We start with an antibody Fv, a heavy and a light variable domain, posed against a BON domain-containing protein from Planobispora siamensis. The structures and the outcomes alike are computed, from predicted complexes scored at the binding interface; nothing here is measured, and whether any design really binds is unknown. Residues are numbered sequentially along each chain shown.

Target: TGKIVGTVHQGDLLKIFMRSAADLRREVVRALAGLDFATDGVTVAVEDGVITLGGRVALCSQIAPLVAAVESVDGVTGVEDAVTFTVDDLVAAPMPFL

Starting design: VH: QVQLQQSRAELARPGASVKMSCKASGYKSDLIQLQWVKQRPGQALEWIGYIVQDFDIGKNNQKFKDKATLTADKSSSTAYMQLSSLTSDDSAVYYCARRTDDDSYWGQGTTLTVSS VL: DIVLTQSPAILSVTPGDSVSLSCRASQSVSQVAHWYQQRSHESPRLLITYAFIRASGIPSRFSGNGSGTDFTLNINSVETEDFGMYFCQQGWEYPYTFGGGTKLEIK

This is the structural model for those sequences.
Amino acid sequence: TGKIVGTVHQGDLLKIFMRSAADLRREVVRALAGLDFATDGVTVAVEDGVITLGGRVALCSQIAPLVAAVESVDGVTGVEDAVTFTVDDLVAAPMPFL
Amino acid sequence: QVQLQQSRAELARPGASVKMSCKASGYKSDLIQLQWVKQRPGQALEWIGYIVQDFDIGKNNQKFKDKATLTADKSSSTAYMQLSSLTSDDSAVYYCARRTDDDSYWGQGTTLTVSS
Amino acid sequence: DIVLTQSPAILSVTPGDSVSLSCRASQSVSQVAHWYQQRSHESPRLLITYAFIRASGIPSRFSGNGSGTDFTLNINSVETEDFGMYFCQQGWEYPYTFGGGTKLEIK
């Protein structure tokens, strides 16, 4: 940051504020468990505070809240969304009859 | 290939607690959710909750919040369910299960009989 | 909680008959409805997921349809191995819930 105070080494400050990848992954898993829909098909990878979400959810409309929940976890610096869906519930339903 | 092996049948008295297990093998993911399901004779299946085995993190059906405690031990690949304050209504077969997008894997069930 | 109501409670049929089992949800579950078979003394087995997708290894005589609140499991030309209990389940929201089941029995 350009400011040095006393004998504090900058590497020490990074250690204090950095979460381990395992700790961060655990908190992401906890956030997934808080959602109102099934997340058991979702995969989570962590690298340098960036979360890569993969796998599948049931509905296309569930992806946005899934990503939002993960983005809200303390220590997440970014989310890469590679999640797929089984049912595209954002597409208009076919007309009945005809 | 996924296999779920559940602990043996239990016989217990009202007011007691029991702890049953589900050992998972044949899978690679550490995010596997092991579901727990109750089946009383002649009644609908009831979802109790799940546990993410490698993280010991889960979610309970609110109906079972004070009845069932779900835990897991990563080193043994075993999930546990403890049922407390047993009554005759707790007599049932209890299953552990895992869902994938196009299949399901179920343990063989653990029968609990609660009798006075 | 979402209530699933299955009908009929019992279906008595002869092998070779075709049948339809009904599952109705108390509110929309979109297409997130699943069907399980449970033979006597066995664990449940997934038949149909997301209303119409057959699970791995399930014969084509099983099919499903529906969306919203009304779901149907069809069994074309029932075989002797098909007798047993059939449950629907919603995966739309926690807590997951199951229907009370339909018993398919030999006439």
């Amino acid at each position: 940051t350009g400011k040095i105070v006393g004998t504090v080494h900058q590497g020490d400050l990074l250690k204090i504020f950095m979460r381990s990848a395992a700790d961060l992954r655990r908190e992401v898993v906890r956030a997934l468990a808080g959602l109102d829909f099934a997340t058991d098909g979702v995969t989570v990878a962590v690298e340098d505070g960036v979360i890569t979400l993969g796998g599948r959810v049931a509905l296309c409309s569930q992806i946005a809240p899934l990503v939002a929940a993960v983005e809200s976890v303390d220590g997440v610096t970014g989310v890469e969304d590679a999640v797929t869906f089984t049912v595209d519930d954002l597409v208009a339903a076919p007309m009945p009859f005809l | 290939q996924v296999q779920l092996q559940q602990s043996r049948a239990e016989l217990a008295r009202p007011g007691a607690s029991v702890k049953m297990s589900c050992k998972a093998s044949g899978y690679k993911s550490d995010l596997i959710q092991l579901q727990w399901v109750k089946q009383r004779p002649g009644q609908a299946l009831e979802w109790i909750g799940y546990i993410v085995q490698d993280f010991d993190i889960g979610k309970n059906n609110q109906k079972f919040k004070d009845k069932a405690t779900l835990t897991a031990d990563k080193s043994s690949s075993t999930a546990y369910m403890q049922l407390s304050s047993l009554t005759s209504d707790d007599s049932a077969v209890y299953y552990c299960a895992r869902r994938t997008d196009d299949d399901s894997y179920w343990g063989q069930g653990t029968t609990l009989t609660v009798s006075s | 909680d979402i209530v699933l109501t299955q009908s009929p409670a019992i279906l008595s049929v002869t092998p070779g008959d075709s049948v339809s089992l009904s599952c109705r949800a108390s509110q929309s579950v979109s297409q997130v409805a699943h069907w399980y078979q449970q033979r006597s003394h066995e664990s449940p087995r997934l038949l149909i997921t997301y209303a119409f997708i057959r699970a791995s290894g399930i014969p084509s005589r099983f099919s499903g349809n529906g969306s919203g609140t009304d779901f149907t499991l069809n069994i074309n030309s029932v075989e002797t191995e098909d007798f047993g209990m059939y449950f629907c389940q919603q995966g739309w929201e926690y807590p997951y819930t199951f229907g009370g089941g339909t018993k398919l029995e030999i006439k």

How does the starting design sit? Its heavy chain covers a target helix around R25, R26, V29 and A33. In CDR-H1, heavy D30 forms a salt bridge with target R25, L31 packs against V29, T43 and V44, and Q33 hydrogen-bonds to T39. In CDR-H2, F55 and I57 lie along the helix, while K59 reaches the backbone of A33 and L35. Heavy D101, in CDR-H3, pairs with target R56. The light chain takes the neighbouring loops: Y50 rests on A58, T86 and V87, W92 on L59, and Y94 on D36 and F37.

Q: Our first candidate carries heavy K59L, light V32I and light E93Q. What happens when the lysine becomes greasy?

A: Predicted binding is reduced. Heavy K59 had hydrogen-bonded to the backbone of target A33 and L35; L59 only grazes A33. Light I32 still packs on L59, and light Q93 stays at the edge of D36, as E93 did. Leucine's side chain cannot hydrogen-bond, which may explain the drop, though the three mutations were not separated.

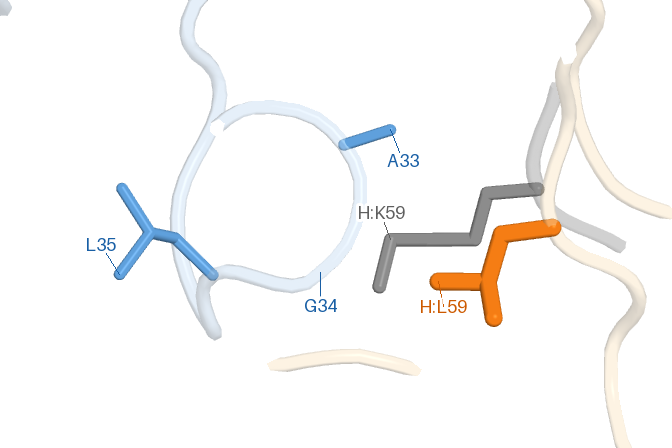
Heavy K59L beside target A33, G34 and L35, with the old side chain gray, the new one orange and the target blue. Throughout, dashed lines are the polar contacts of just the one model drawn; only those that persist from model to model count as bonds in the text.

Q: Now heavy F55Y alone, in CDR-H2. Does one added hydroxyl matter?

A: It is predicted to be tolerated, with the score about unchanged. Y55 keeps the packing on target R26 and V29 and the backbone hydrogen bond to R26, and adds a hydrogen bond to R25. Meanwhile heavy I57 loses its packing on R26 and D101 its packing on R56, so the gain may simply be offset.

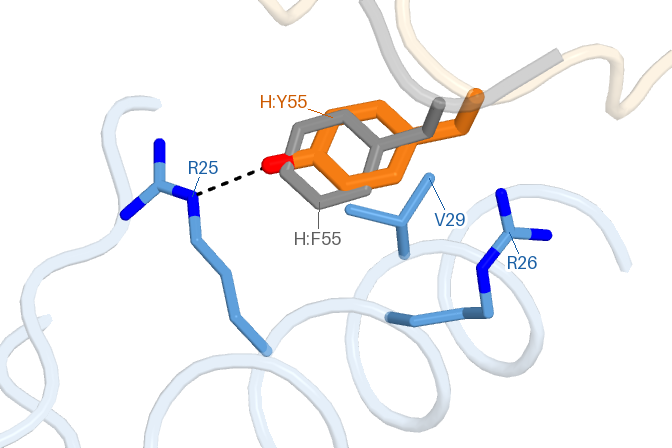
Heavy F55Y over target R25, R26 and V29.

Q: What if three contact residues shrink or turn more polar at once: heavy I57T, light Y50N and light Y96T?

A: This candidate ranks far lower than the running best. I57 had packed on target R26, V29 and R30, and light Y50 on A58, T86 and V87, while light Y96 lay near A38. The model no longer places the new complex with confidence, so its contacts cannot be read. Lost nonpolar surface is a likely cause, but no single mutation can be blamed.

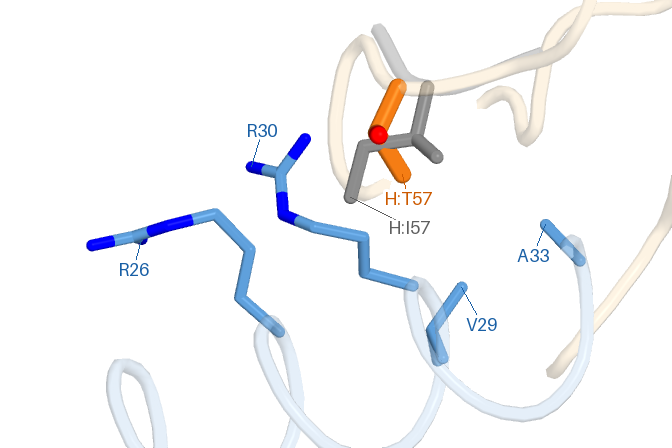
Heavy I57T near target R26, V29, R30 and A33.

Q: Heavy F55Y returns, this time with heavy Q33A and light Y94M. Can the three work together?

A: By the score, the trio is inferior. Y55 again gains its hydrogen bond to target R25, but A33 loses the one Q33 made to T39 and keeps only packing on D40. Light M94 packs on D36 without the former backbone bond or the contact with F37, and heavy K59 loses its bond to A33. Since F55Y alone was neutral, the trouble probably involves the other two mutations.

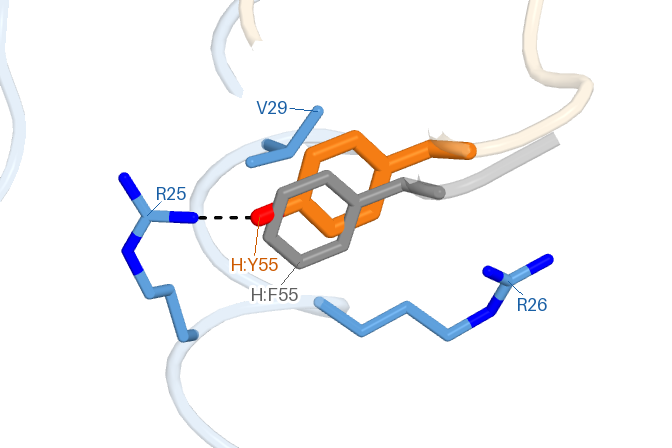
Heavy F55Y, as it appears in this combination, with target R25, R26 and V29.

Q: So what does heavy Q33A do by itself?

A: It is predicted to be damaging. The hydrogen bond to target T39 goes, and the whole pose shifts: heavy D30 loses its salt bridge with R25, F55 its backbone bond to R26, and light V32 its packing on L59. New contacts appear, including a hydrogen bond from heavy Q35 to D40, yet they don't make up the difference. Alanine is probably too small and nonpolar to replace glutamine here.

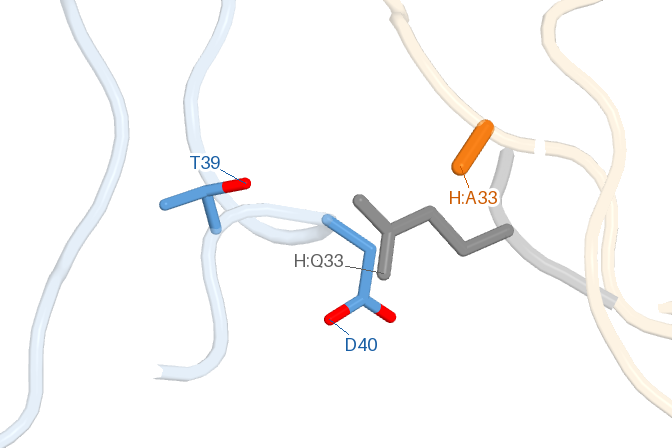
Heavy Q33A facing target T39 and D40.

Q: Next come heavy I57L, heavy D101Q and light Y94R. Can a design trade one salt bridge for another?

A: Predicted binding is about unchanged. Heavy Q101 gives up the salt bridge with target R56 but keeps packing there and gains a backbone hydrogen bond to D40; light R94 forms a new salt bridge with D36. The pose shifts, costing heavy D30 its pairing with R25 and Q33 its contacts, while L31 moves onto L32, A33 and D40. Gains and losses seem to balance, so the total says little about any one mutation.

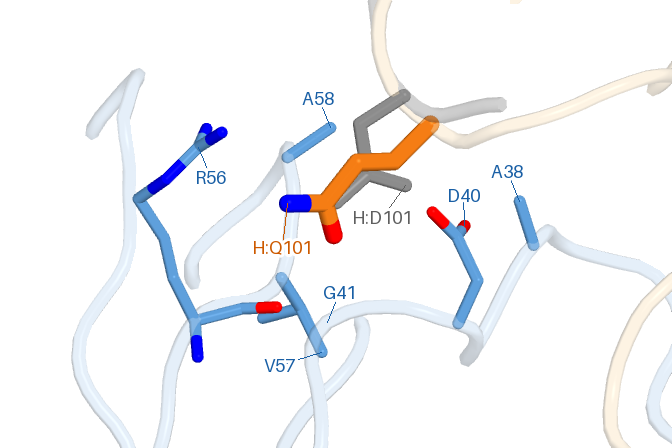
Heavy D101Q near target D40, R56 and A58, with the old binder laid onto the new pose.

Q: Heavy L31 sits in CDR-H1 against target V29, T43 and V44. What does L31K do?

A: Predicted binding is much reduced. The leucine's packing is gone from view, because the model finds no confident placement for the variant. Lysine brings a positive charge to a largely nonpolar patch, which is the likely reason.

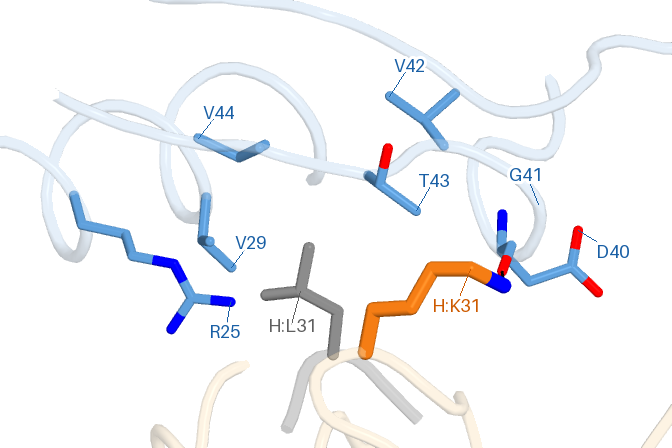
Heavy L31K by target V29, T43 and V44.

Q: Consider heavy Q35L, heavy Y50D and heavy R99E together. Two of these bring in negative charge; does the target welcome it?

A: The candidate is far inferior by the score. Before the change, Y50 packed on target A33, R99 lay at the margin of D40, and Q35 had no steady contact. Afterwards the pose is uncertain. Putting E99 near the acidic D40 could cause repulsion, and D50 gives up an aromatic ring, but the mutations are not told apart.

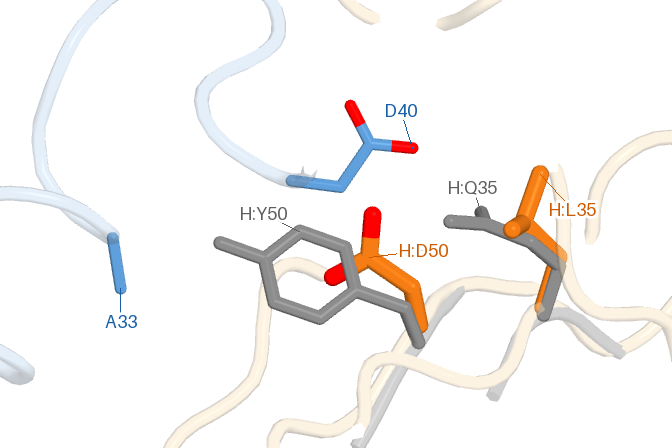
Heavy Y50D and Q35L near target A33 and D40, with the variant laid onto the earlier design's pose.

Q: Light Q31, in CDR-L1, packs on target V87. Is Q31K a harmless swap?

A: No, it ranks lower. K31 still packs on V87, so the contact list shows no loss. A charged side chain may simply suit a valine less well than a neutral one.

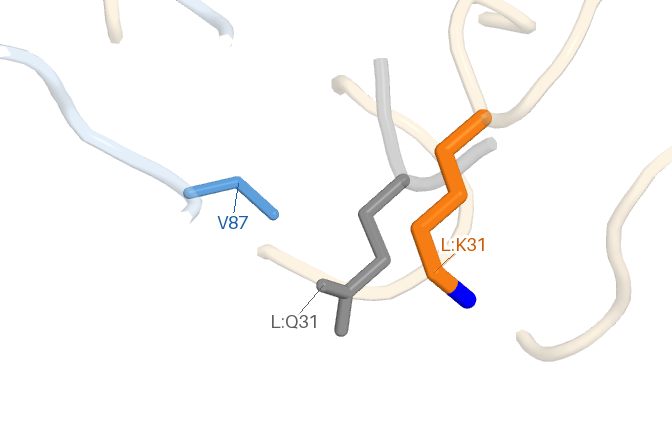
Light Q31K against target V87.

Q: Three neighbours in CDR-H2 now change: heavy V52I, Q53L and F55Y. Is this more than F55Y alone?

A: Yes: the trio is predicted to be advantageous and becomes the running best. I52 keeps the packing on target V29, L53 has no steady contact, and Y55 again adds a hydrogen bond to R25. Q33 loses its bond to T39, yet the score improves. Since F55Y alone was neutral, the benefit needs V52I, Q53L or the combination; isoleucine's slightly larger nonpolar side chain may help.

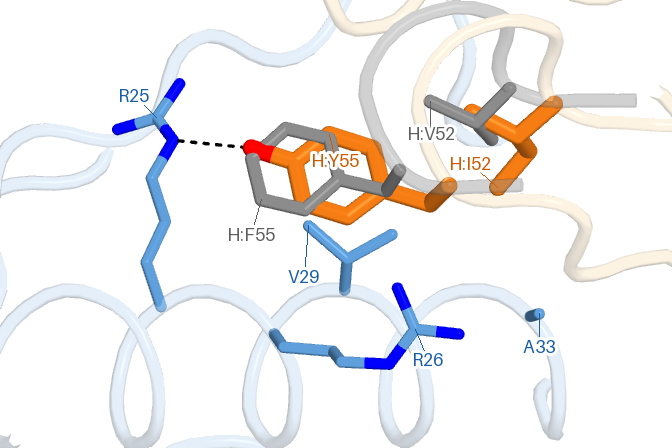
Heavy V52I and F55Y along target R25, R26, V29 and A33.

Q: On this new background, heavy D30Y replaces an acid with an aromatic. Is more packing a fair exchange for a salt bridge?

A: Not here; predicted binding is reduced. Y30 packs on target R25 and V44 and hydrogen-bonds to the backbone of V44, but the salt bridge with R25 disappears, and Y55 exchanges its hydrogen bond to R25 for packing. The lost charge pairing is the plausible cost.

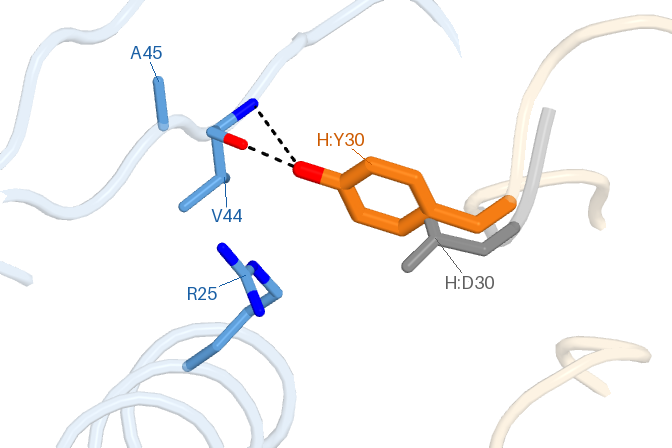
Heavy D30Y with target R25, V44 and A45.

Q: Heavy R98K, in CDR-H3, swaps one positive residue for another that had no steady contact to lose. Could it matter?

A: It ranks higher and is carried forward. K98 itself only skims target D40. Elsewhere, light Y94 gains a backbone-to-backbone hydrogen bond with D36 and packing on A38, while heavy I57 loses its packing on R26. The direct contacts don't explain the gain.

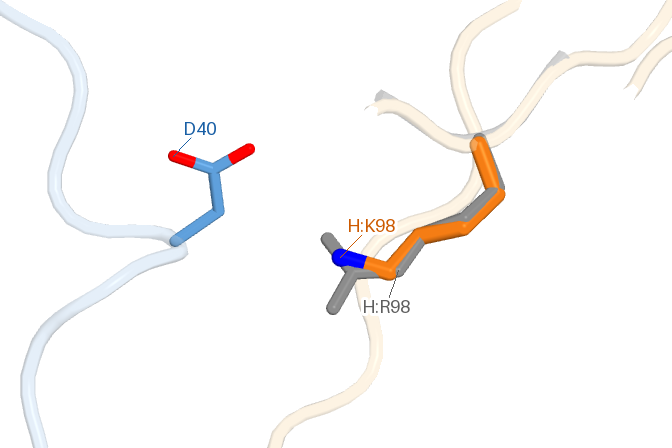
Heavy R98K near target D40.

Q: Heavy D30E, light W92Y and light E93K come next. Do these conservative and charge-reversing changes add up?

A: They do: the candidate is superior by the score and is the new running best. E30 preserves the salt bridge with target R25, and Y92 still packs on L59. K93 only brushes D36, but it puts a positive charge near an acid where a negative one had been, which may help. The shares of the three remain unknown.

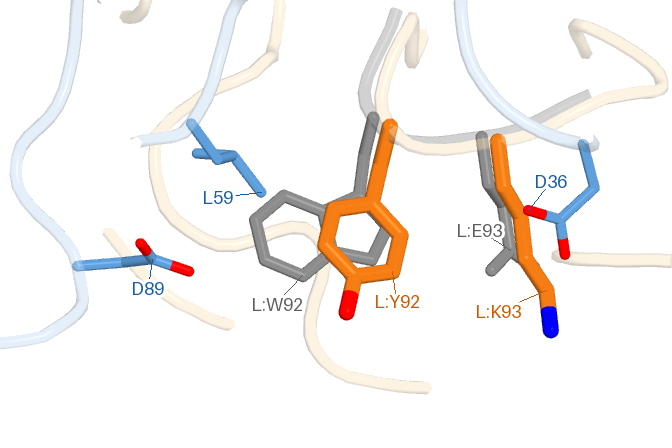
Light W92Y and E93K near target D36, L59 and D89.

Q: Must light position 92 be aromatic? Try light Y92I.

A: Apparently not, since the mutation is predicted to be tolerated, with no real change in rank. I92 still packs on target L59 and adds a backbone hydrogen bond to Q62. A nonpolar side chain seems enough against this leucine, and the running best stands.

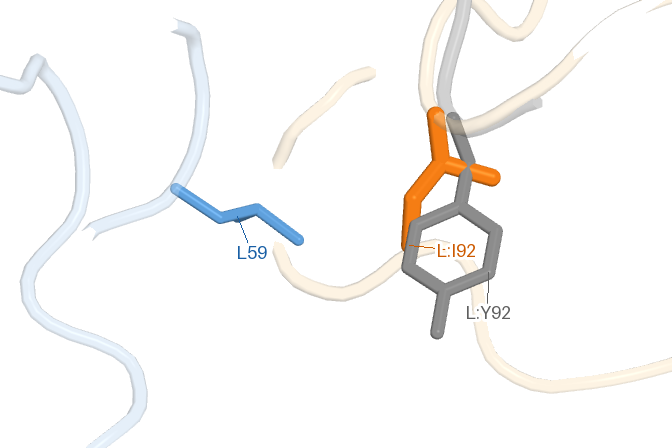
Light Y92I over target L59.

Q: What of heavy Y50E, D54S and I57R, all in CDR-H2?

A: Predicted binding falls sharply. Y50 had lightly touched target A33, I57 had packed on R30, and D54 had no steady contact; the new pose is not confident. R57 would bring positive charge towards R30, a plausible source of repulsion, though the other mutations may contribute.

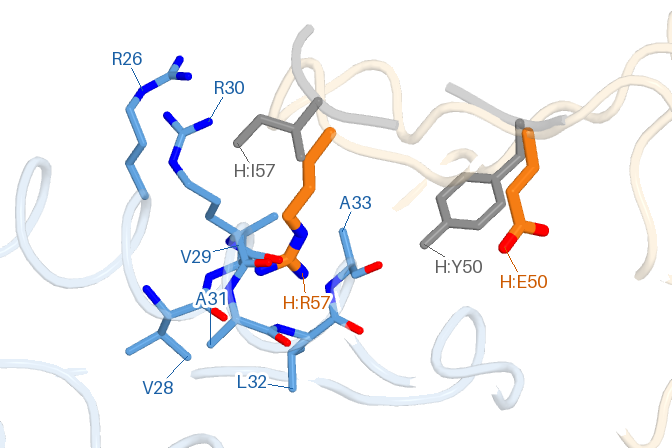
Heavy Y50E and I57R near target R26, R30 and A33, with the variant laid onto the earlier design's pose.

Q: Light Y50H shrinks a CDR-L2 ring. Does the contact survive?

A: It does, and the score is about level with the running best, which is kept. H50 packs on target A58, T86 and V87 just as Y50 did. Histidine is also aromatic, which may be why it can stand in.

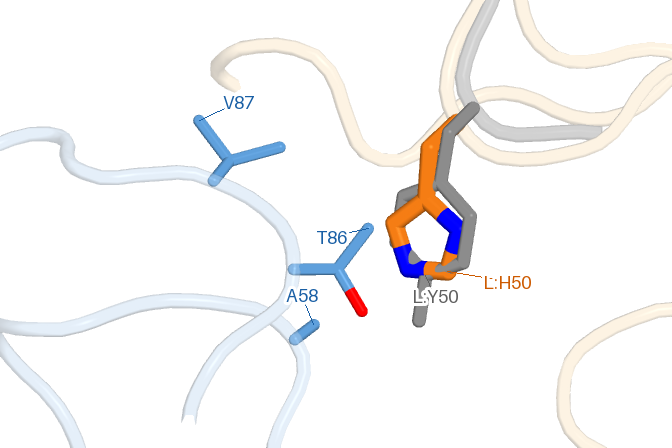
Light Y50H on target A58, T86 and V87.

Q: Finally for this round of questions, heavy Y50H, heavy G58A and light Y94D. Can position 94 accept an acid?

A: The combination is predicted to be strongly damaging. Light D94 keeps the backbone bond with target D36 but loses packing on F37 and A38, and it sets one acid beside another. Heavy H50 still grazes A33, A58 loses its slight touch there, and K59 shifts its bonding towards G34. Repulsion at D36 is a reasonable suspect, not an isolated cause.

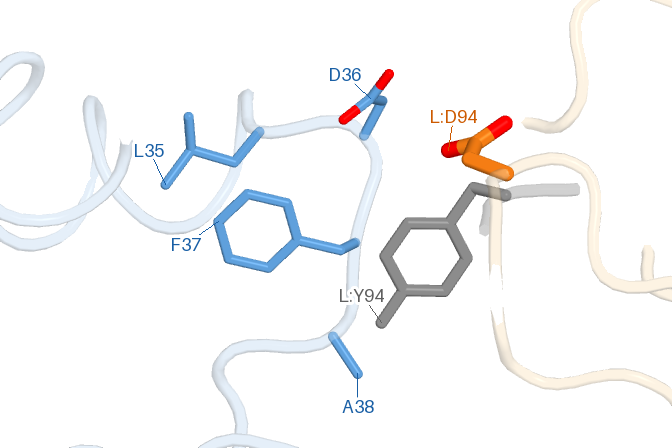
Light Y94D beside target D36, F37 and A38.

The overall best is therefore the design with heavy D30E, V52I, Q53L, F55Y and R98K, and light W92Y and E93K. It ranks far higher than the start.

Final design: VH: QVQLQQSRAELARPGASVKMSCKASGYKSELIQLQWVKQRPGQALEWIGYIILDYDIGKNNQKFKDKATLTADKSSSTAYMQLSSLTSDDSAVYYCAKRTDDDSYWGQGTTLTVSS VL: DIVLTQSPAILSVTPGDSVSLSCRASQSVSQVAHWYQQRSHESPRLLITYAFIRASGIPSRFSGNGSGTDFTLNINSVETEDFGMYFCQQGYKYPYTFGGGTKLEIK

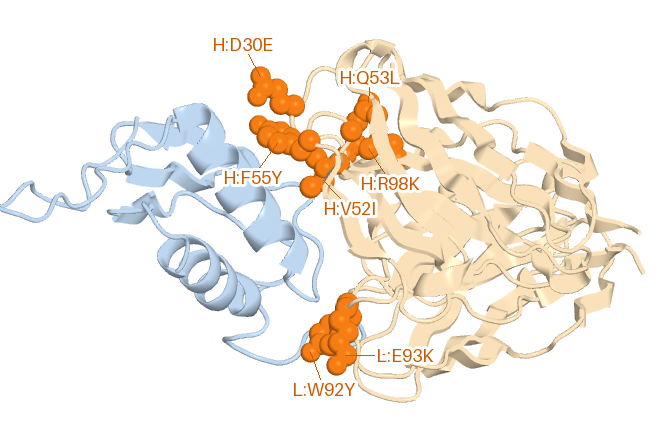
The whole final complex, target pale blue and binder pale orange, with the side chains that differ from the start shown as orange spheres.

What does this target want from a binder? The predictions favor an acid at heavy 30 to pair with target R25, and a nonpolar residue at heavy 31 against V29 and V44; lysine there is strongly disfavored. Heavy 52 suits a nonpolar side chain on V29, and heavy 55 an aromatic one, with tyrosine adding a bond to R25. Heavy 33 favors glutamine over alanine, though its bond to T39 is not essential, since the best design lacks it. Heavy 98 favors lysine over arginine, for reasons the contacts leave open.

Other lessons rest on mixed candidates and stay tentative. Keep lysine at heavy 59 for the backbone of A33 and L35, tyrosine at heavy 50, and a nonpolar residue at heavy 57, away from threonine or arginine. Heavy D101 pairs well with R56, but glutamine appeared in a neutral combination. On the light chain, keep position 31 uncharged, an aromatic at 50, and tyrosine or isoleucine at 92 against L59. Tyrosine serves well at 94; arginine there was part of a neutral set, while an acid facing D36 is best avoided.